# Mutating an antibody against a Lactobacillus HicB-like antitoxin

The target is the HicB-like antitoxin of toxin-antitoxin system domain-containing protein from Lactobacillus.

Target sequence: MKKDLTYYMNLNYPTEFQKIVENDGETYYRVTIPKLPGLIAYGDTIDEGLVELEEAKKAWFSSCIRRNVKIPEPVQ

Starting antibody Fv, numbered sequentially along each chain: VH: QVQLVQSGAEVKKPGASVKVSCKASGYIFIDFYYHWVRQAPGQGLEWMGYIYPYNGETKYNEKFKGKATMTSDTSASTAYMELSSLRSDDTAVYYCARSAANLGALDYWGQGTTVTVSS VL: DIVMTQSPSTLSASVGDRVTITCKASQSIDSFIAWYQQKPGKAPKLLISDTDILASGVPSRFSGSGSGTEFTLTISSLQPDDFATYFCQQTYSTPYTFGQGTKLEIK

In silico complex, binder last:
């Protein structure tokens, strides 16, 4: 059975958050999934970052599937 | 302002090595992939490889394995490429360029570093 | 390695002309192609990614199309600033190979 976008979107990937403070005092959050190299999202709040992460995941997985690139899966 | 600034021109003798630097500014360094592209005099563009500083991942064009070594220094926001055992046909302009998460198009380029190898 | 073949190698045109540059891939690359403009002594500049996505600040007279193995870059009304060399690059799989270039010259 071929793993599709729905399959990968339902996997539970450990997610990391990092608060960024710019020189001008502006702050935002950087959200990453370490298992998925290059998948990065940003938001002014953690909740906005998570929303952006879901959209970024869709694009990231779709690109990999279309390129036939193996997608790392989380370990149970 | 996104910017990639490369080290200056180099003149080397055959058999020597050279290390080219590519300093990034205006964005989060580890969020991007750093590619190296060669352009010999009067020639087209040739992709050499990339490094992803976040996790140290590298990919090399097989043509340049053993010739090029790509590294990075996150604390200096700088990517490096070292060329070893230089030959006259290594004479070229070497560009660094970045790409986003999809490993796609090269949206910002350094100014290029001319490496000249002559006896 | 995926071979990218550009045509023509040299194109002569006048200001105001519509010009088309073609890249053919040796295998399907889906839509994963980028186009670059390079002027003498300068680094390449990204024009288009993923077949038809204009890069920031690129004039709308530039457009891209195609799928699979054949792709085009079109300049709808040539301006003096557009005389340069153009390269395609497949971004489908490593090594991310370039076409050999198309030099666009003033007629």
């Amino acid at each position: 059975m071929k793993k599709d976008l729905t399959y990968y979107m339902n996997l539970n990937y450990p997610t990391e958050f990092q608060k960024i403070v710019e020189n001008d005092g502006e702050t935002y959050y950087r959200v990453t999934i370490p298992k998925l190299p290059g998948l990065i999202a940003y938001g002014d709040t953690i909740d906005e970052g998570l929303v952006e992460l879901e959209e970024a995941k869709k694009a990231w997985f779709s690109s990999c599937i279309r390129r036939n690139v193996k997608i790392p899966e989380p370990v149970q | 302002q996104v910017q990639l600034v490369q080290s200056g021109a180099e003149v080397k003798k055959p058999g020597a090595s050279v290390k080219v630097s590519c300093k990034a500014s205006g964005y989060i360094f580890i969020d991007f992939y750093y590619h190296w592209v060669r352009q010999a005099p009067g020639q087209g563009l040739e992709w050499m490889g990339y490094i992803y500083p976040y996790n140290g991942e590298t990919k090399y064009n097989e043509k340049f394995k053993g010739k090029a070594t790509m590294t990075s220094d996150t604390s200096a926001s700088t990517a490096y490429m070292e060329l070893s055992s230089l030959r006259s046909d290594d004479t070229a302009v070497y560009y660094c360029a970045r790409s986003a998460a999809n490993l796609g198009a090269l949206d910002y380029w350094g100014q290029g570093t001319t490496v000249t190898v002559s006896s | 390695d995926i071979v990218m073949t550009q045509s023509p190698s040299t194109l002569s045109a006048s200001v105001g002309d519509r010009v088309t540059i073609t890249c053919k891939a040796s295998q399907s690359i889906d839509s994963f192609i980028a186009w670059y403009q390079q002027k003498p002594g300068k680094a390449p500049k990204l024009l288009i990614s993923d077949t038809d996505i204009l890069a920031s600040g690129v004039p709308s007279r530039f457009s891209g199309s195609g799928s699979g193995t054949e792709f085009t870059l079109t300049i709808s009304s040539l301006q003096p600033d557009d005389f340069a060399t153009y390269f395609c690059q497949q971004t489908y799989s490593t090594p991310y190979t370039f076409g050999q270039g198309t030099k666009l010259e003033i007629k």

Every structure and outcome here is a computed prediction, with no measurement behind it.

## Around the target's P34, P37 and R67

The first trial is VH Y54Q, in CDR-H2, and predicted binding is impaired. The tyrosine only grazes the target's E16, R30 and P34, yet with glutamine the antibody cannot be placed reliably. Such light contacts do little to explain the loss.

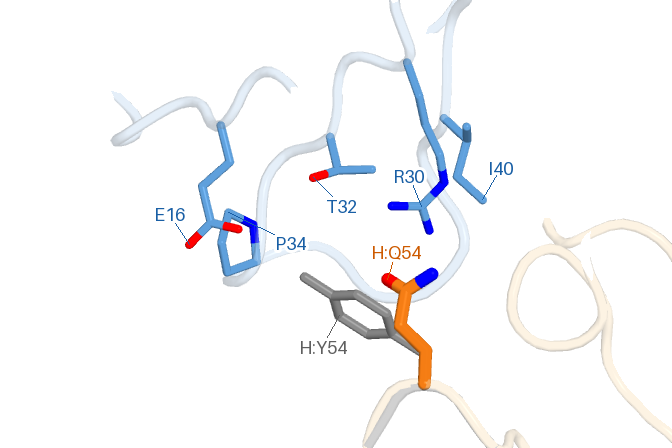
VH Y54Q, overlaid on the earlier pose, with the old side chain gray, the new one orange, and target residues including E16, R30 and P34 blue. Throughout, dashed lines are the polar contacts of just the one model drawn; only those that persist from model to model count as bonds in the text.

Next come VH N102G in CDR-H3 and VL T51D in CDR-L2. All told, this variant is predicted to bind far more weakly. VH N102 brushes the target's helix at A59, W60, S63 and R67, while VL T51 makes no consistent contact. The variant has no dependable pose. Glycine may loosen the loop, or the new charge may be unwelcome, but the two effects cannot be separated.

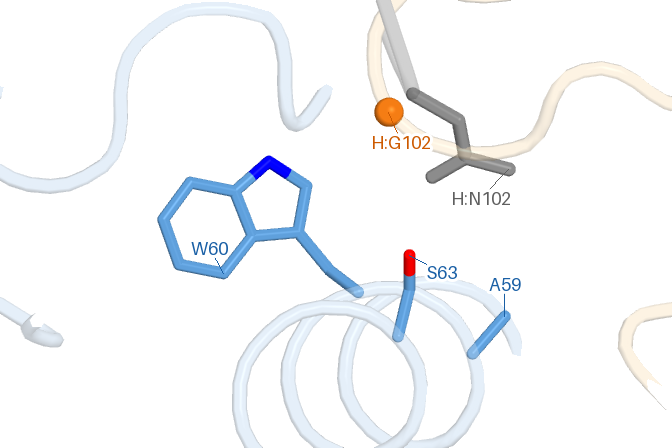
VH N102G beside target A59, W60 and S63.

Think of VL Y92H, in CDR-L3, as a large downgrade to predicted binding. The tyrosine lies against target R67 and hydrogen-bonds to it through its own backbone. Histidine has the same backbone atoms, yet the docking becomes uncertain. Its smaller, more polar ring may be a poorer partner for arginine.

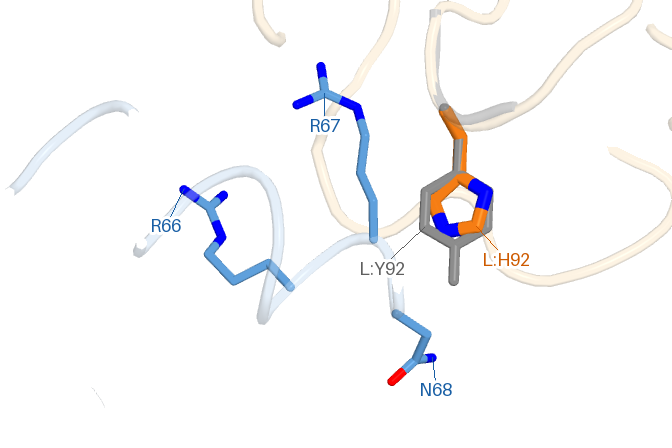
VL Y92H, overlaid on the earlier pose, with target R66, R67 and N68.

For modelled binding, VH Y33F in CDR-H1 is about neutral. With the hydroxyl gone, a glancing touch on the target's loop residues P37 and G38 becomes closer packing. That brings no clear benefit, so the tyrosine stays.

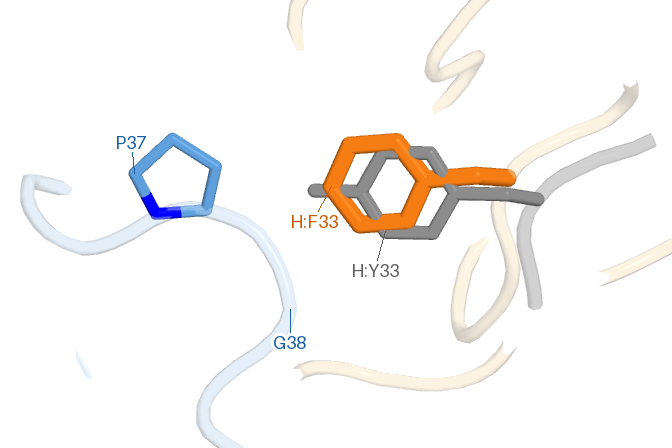
VH Y33F beside target P37 and G38.

With VH Y54P, predicted affinity falls. Proline replaces the ring that skims target E16, R30 and P34, and no convincing complex emerges. It may strain CDR-H2, but since glutamine also does worse, losing the aromatic ring could be the common cause.

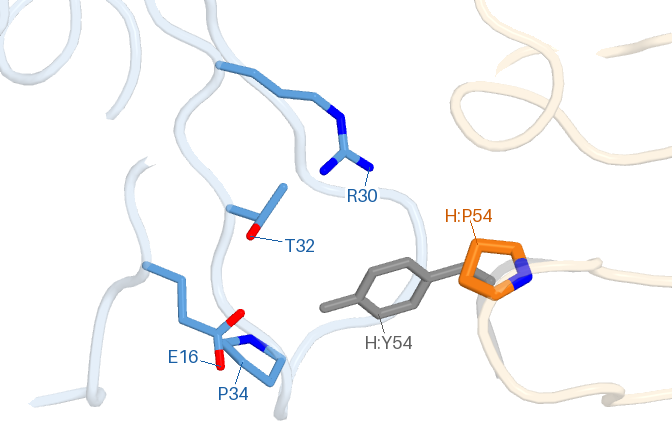
VH Y54P, overlaid on the earlier pose, with target E16, R30, T32 and P34.

Under VL F32T, in CDR-L1, predicted binding is severely impaired. The phenylalanine rests against both R66 and R67 of the target, and with threonine the binding mode is unresolved. A short, branched side chain probably cannot replace the broad face that a ring offers two long arginines.

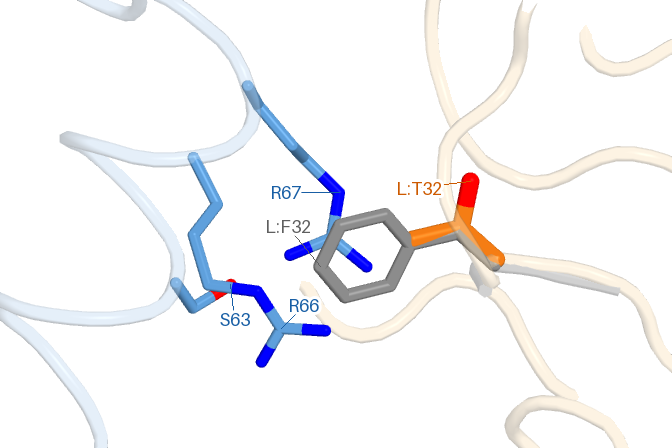
VL F32T, overlaid on the earlier pose, with target S63, R66 and R67.

## From the target's G38 loop to its helix

All told, the VH A101Q variant, altered in CDR-H3, is expected to bind much as before. Alanine sits against target G38, and so does glutamine. The position appears to have room for a longer side chain, though this polar one finds no new partner.

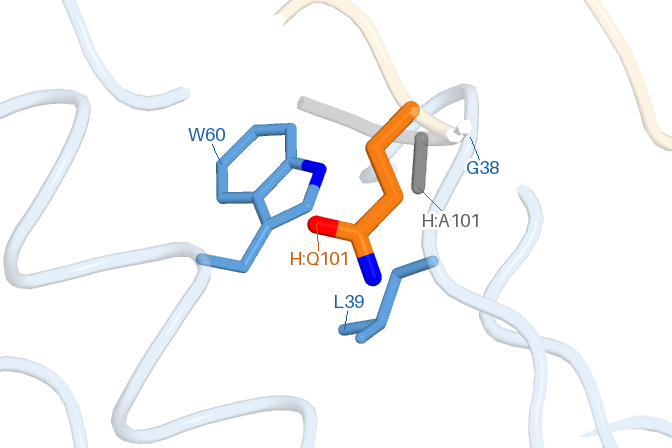
VH A101Q beside target G38, L39 and W60.

Think of VH E57V, in CDR-H2, as a roughly neutral mutation for predicted binding. Neither residue keeps in contact with the target, which likely explains why removing the charge matters so little. The starting sequence is still the best design so far.

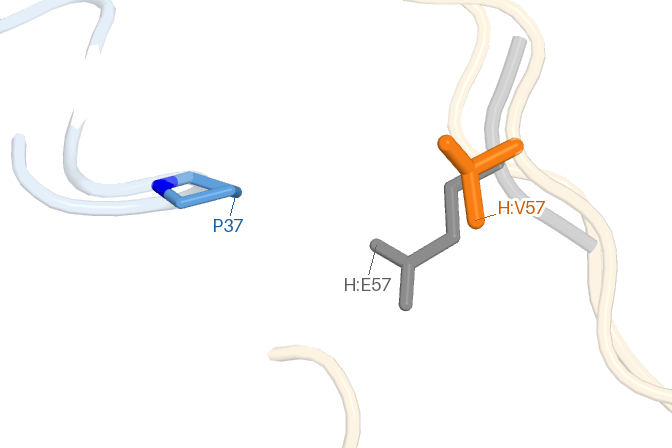
VH E57V shown with target P37.

For predicted binding, VH A101W is beneficial. Alanine reaches only target G38, whereas tryptophan keeps that contact and extends to A59 and W60 on the helix. Its large, flat indole seems to span loop and helix, covering nonpolar surface that glutamine leaves unused. This becomes the best design so far.

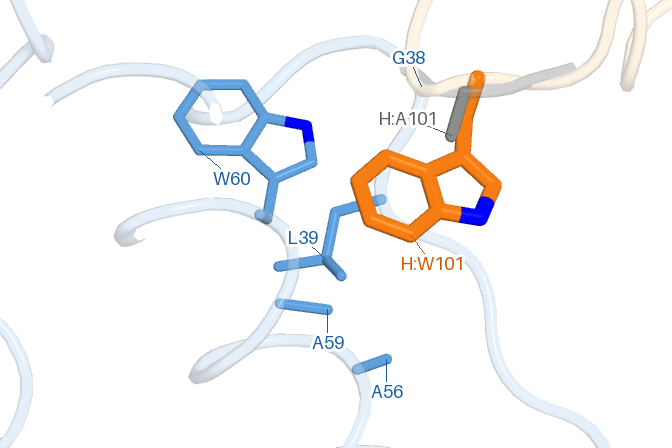
VH A101W among target G38, L39, A56, A59 and W60.

With VH L103F in CDR-H3 and VL T94E in CDR-L3, computed affinity rises. The leucine only just reaches target R67, while phenylalanine settles against S63, C64 and R67. VL position 94 has no lasting target contact before or after. The contacts point toward the new ring, but neither mutation is tested alone, so the gain belongs to the pair. Both are carried forward.

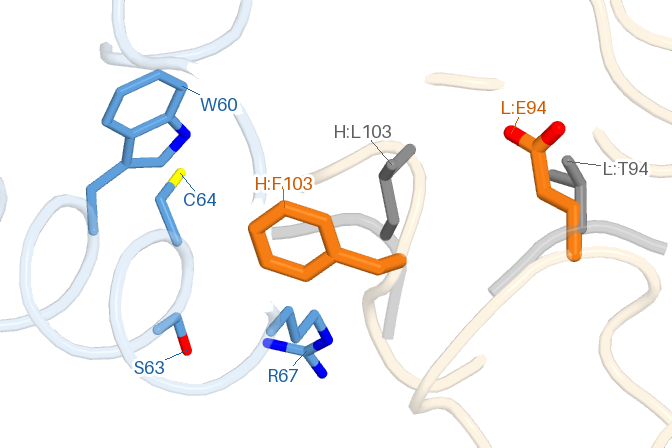
VH L103F and VL T94E, shown with target W60, S63, C64 and R67.

Under VH W101F, modelled binding is impaired. In the best design so far, the tryptophan lies against target A59 and W60. Phenylalanine contacts G38 and W60 but misses A59, suggesting that a single ring covers too little of the helix. Tryptophan stays.

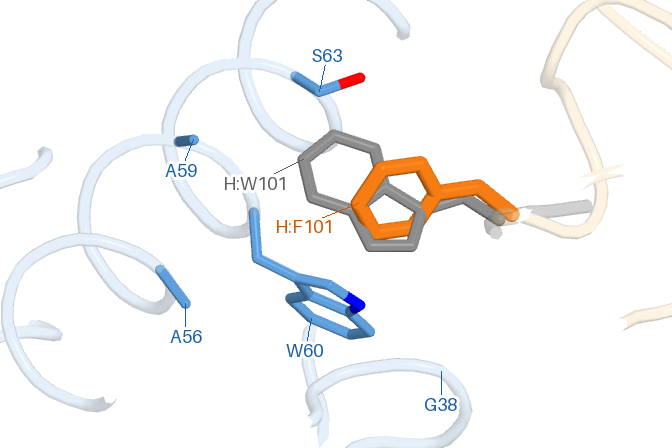
VH W101F near target G38, A59 and W60.

## The rings facing the target's P37, W60 and R67

VH Y33F returns, now on the design carrying VH W101, VH F103 and VL E94. All told, this variant is predicted to bind more strongly, and it becomes the best design so far. Tyrosine's faint contact with target P37 and G38 gives way to phenylalanine packed against P37.

Nearby contacts shift too. VH Y54 gains packing with target P34 and VH W101 with target G38, while VH Y52 loses its packing with G38. Since the same mutation is about neutral in the starting design, its value appears to depend on the mutations adopted in between.

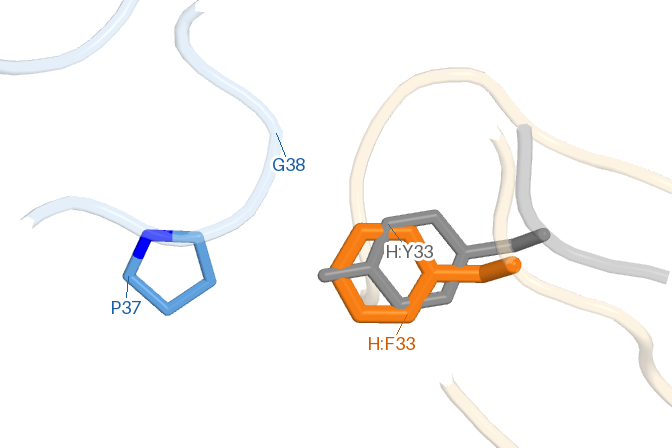
VH Y33F with target P37 and G38.

Think of VH W101V as a major downgrade to expected binding. Here the tryptophan hydrogen-bonds to the backbone of target G38 and presses against G38, A59 and W60. Valine retains only the G38 packing. Being hydrophobic is apparently not enough without the indole's reach and its hydrogen-bond donor.

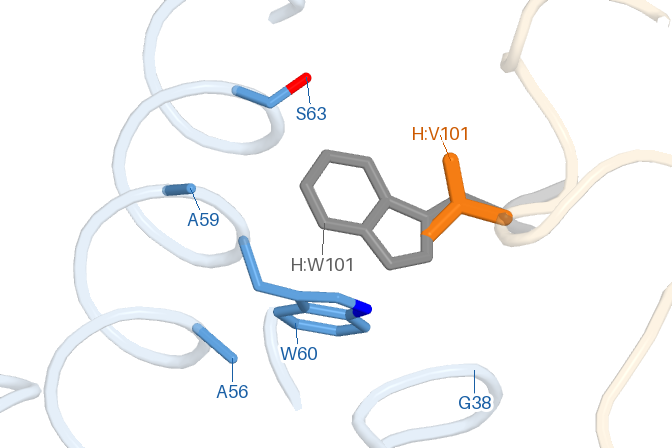
VH W101V among target G38, A56, A59, W60 and S63.

For predicted binding, pairing VH Y52I in CDR-H2 with VL F32Y is highly detrimental. VH Y52 rests on target P37 and hydrogen-bonds to the G38 backbone, while VL F32 meets target R66 and R67. The variant cannot be docked with confidence. Isoleucine gives up both ring and hydroxyl, and the new VL tyrosine could crowd the arginines, so either mutation or both may be responsible.

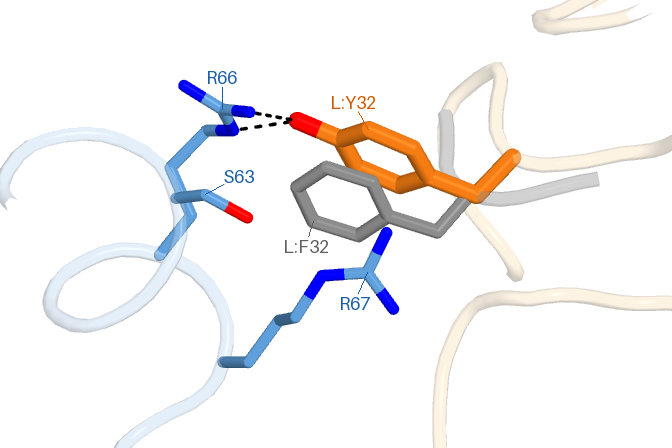
VL F32Y beside target S63, R66 and R67.

With VH W101F and VL Y92F together, predicted affinity falls. VH F101 still contacts target G38 and W60 but loses A59 and the hydrogen bond to G38, while VH F33 picks up packing with G38. VL F92 preserves both the packing and the backbone hydrogen bond with target R67. VH W101F is the likelier cause, given its earlier result alone, but the separate effect of VL Y92F is unknown. Neither is kept.

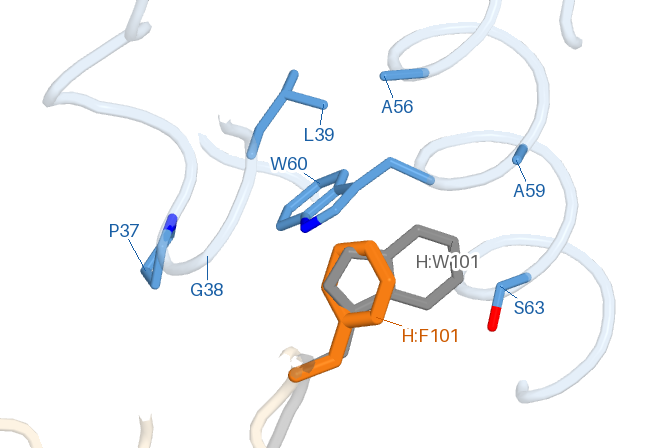
VH W101F with target residues including P37, G38, A59 and W60.

## The interface as a whole

The best design overall carries VH Y33F, VH A101W, VH L103F and VL T94E. It is predicted to bind far better than the starting antibody, and its interface is modelled with confidence.

Final sequence: VH: QVQLVQSGAEVKKPGASVKVSCKASGYIFIDFFYHWVRQAPGQGLEWMGYIYPYNGETKYNEKFKGKATMTSDTSASTAYMELSSLRSDDTAVYYCARSAWNFGALDYWGQGTTVTVSS VL: DIVMTQSPSTLSASVGDRVTITCKASQSIDSFIAWYQQKPGKAPKLLISDTDILASGVPSRFSGSGSGTEFTLTISSLQPDDFATYFCQQTYSEPYTFGQGTKLEIK

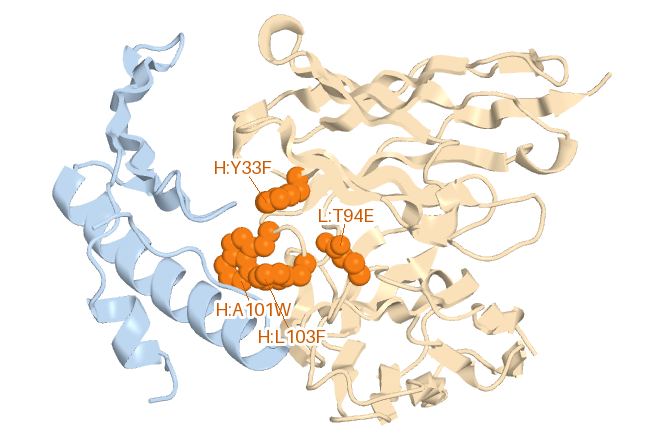
The final complex, with the target pale blue, the antibody pale orange, and side chains that differ from the start as orange spheres.

Along the target's loops and helix, the predictions favor aromatic side chains. Tryptophan is the best residue tried at VH 101, where it hydrogen-bonds to the target's G38 backbone and covers A59 and W60. Phenylalanine at VH 103, adopted together with VL E94, extends the packing to target S63, C64 and R67. In that setting phenylalanine is also preferred at VH 33, sharing target P37 with VH Y52, while VH Y54 lies against target P34.

The target's arginines are met by rings and polar partners. VL F32 and Y92 supply the rings at target R66 and R67. VL D30 forms a salt bridge and VL S31 a hydrogen bond with R66, and the backbones of VL T91, VL Y92 and VH F103 hydrogen-bond to R67. On the target's strands, VH D31 pairs with R30 and hydrogen-bonds to Y42, and VH I28 contacts I20, although no trial tests either VH position.

The predictions argue against shrinking VH W101, even to phenylalanine, and against glutamine or proline at VH 54, threonine at VL 32 and histidine at VL 92. They also disfavor VH N102G with VL T51D, and VH Y52I with VL F32Y, each judged only as a pair. What they favor is keeping broad rings against the target's R66 and R67, with large aromatics in CDR-H3 reaching from its G38 loop onto the helix.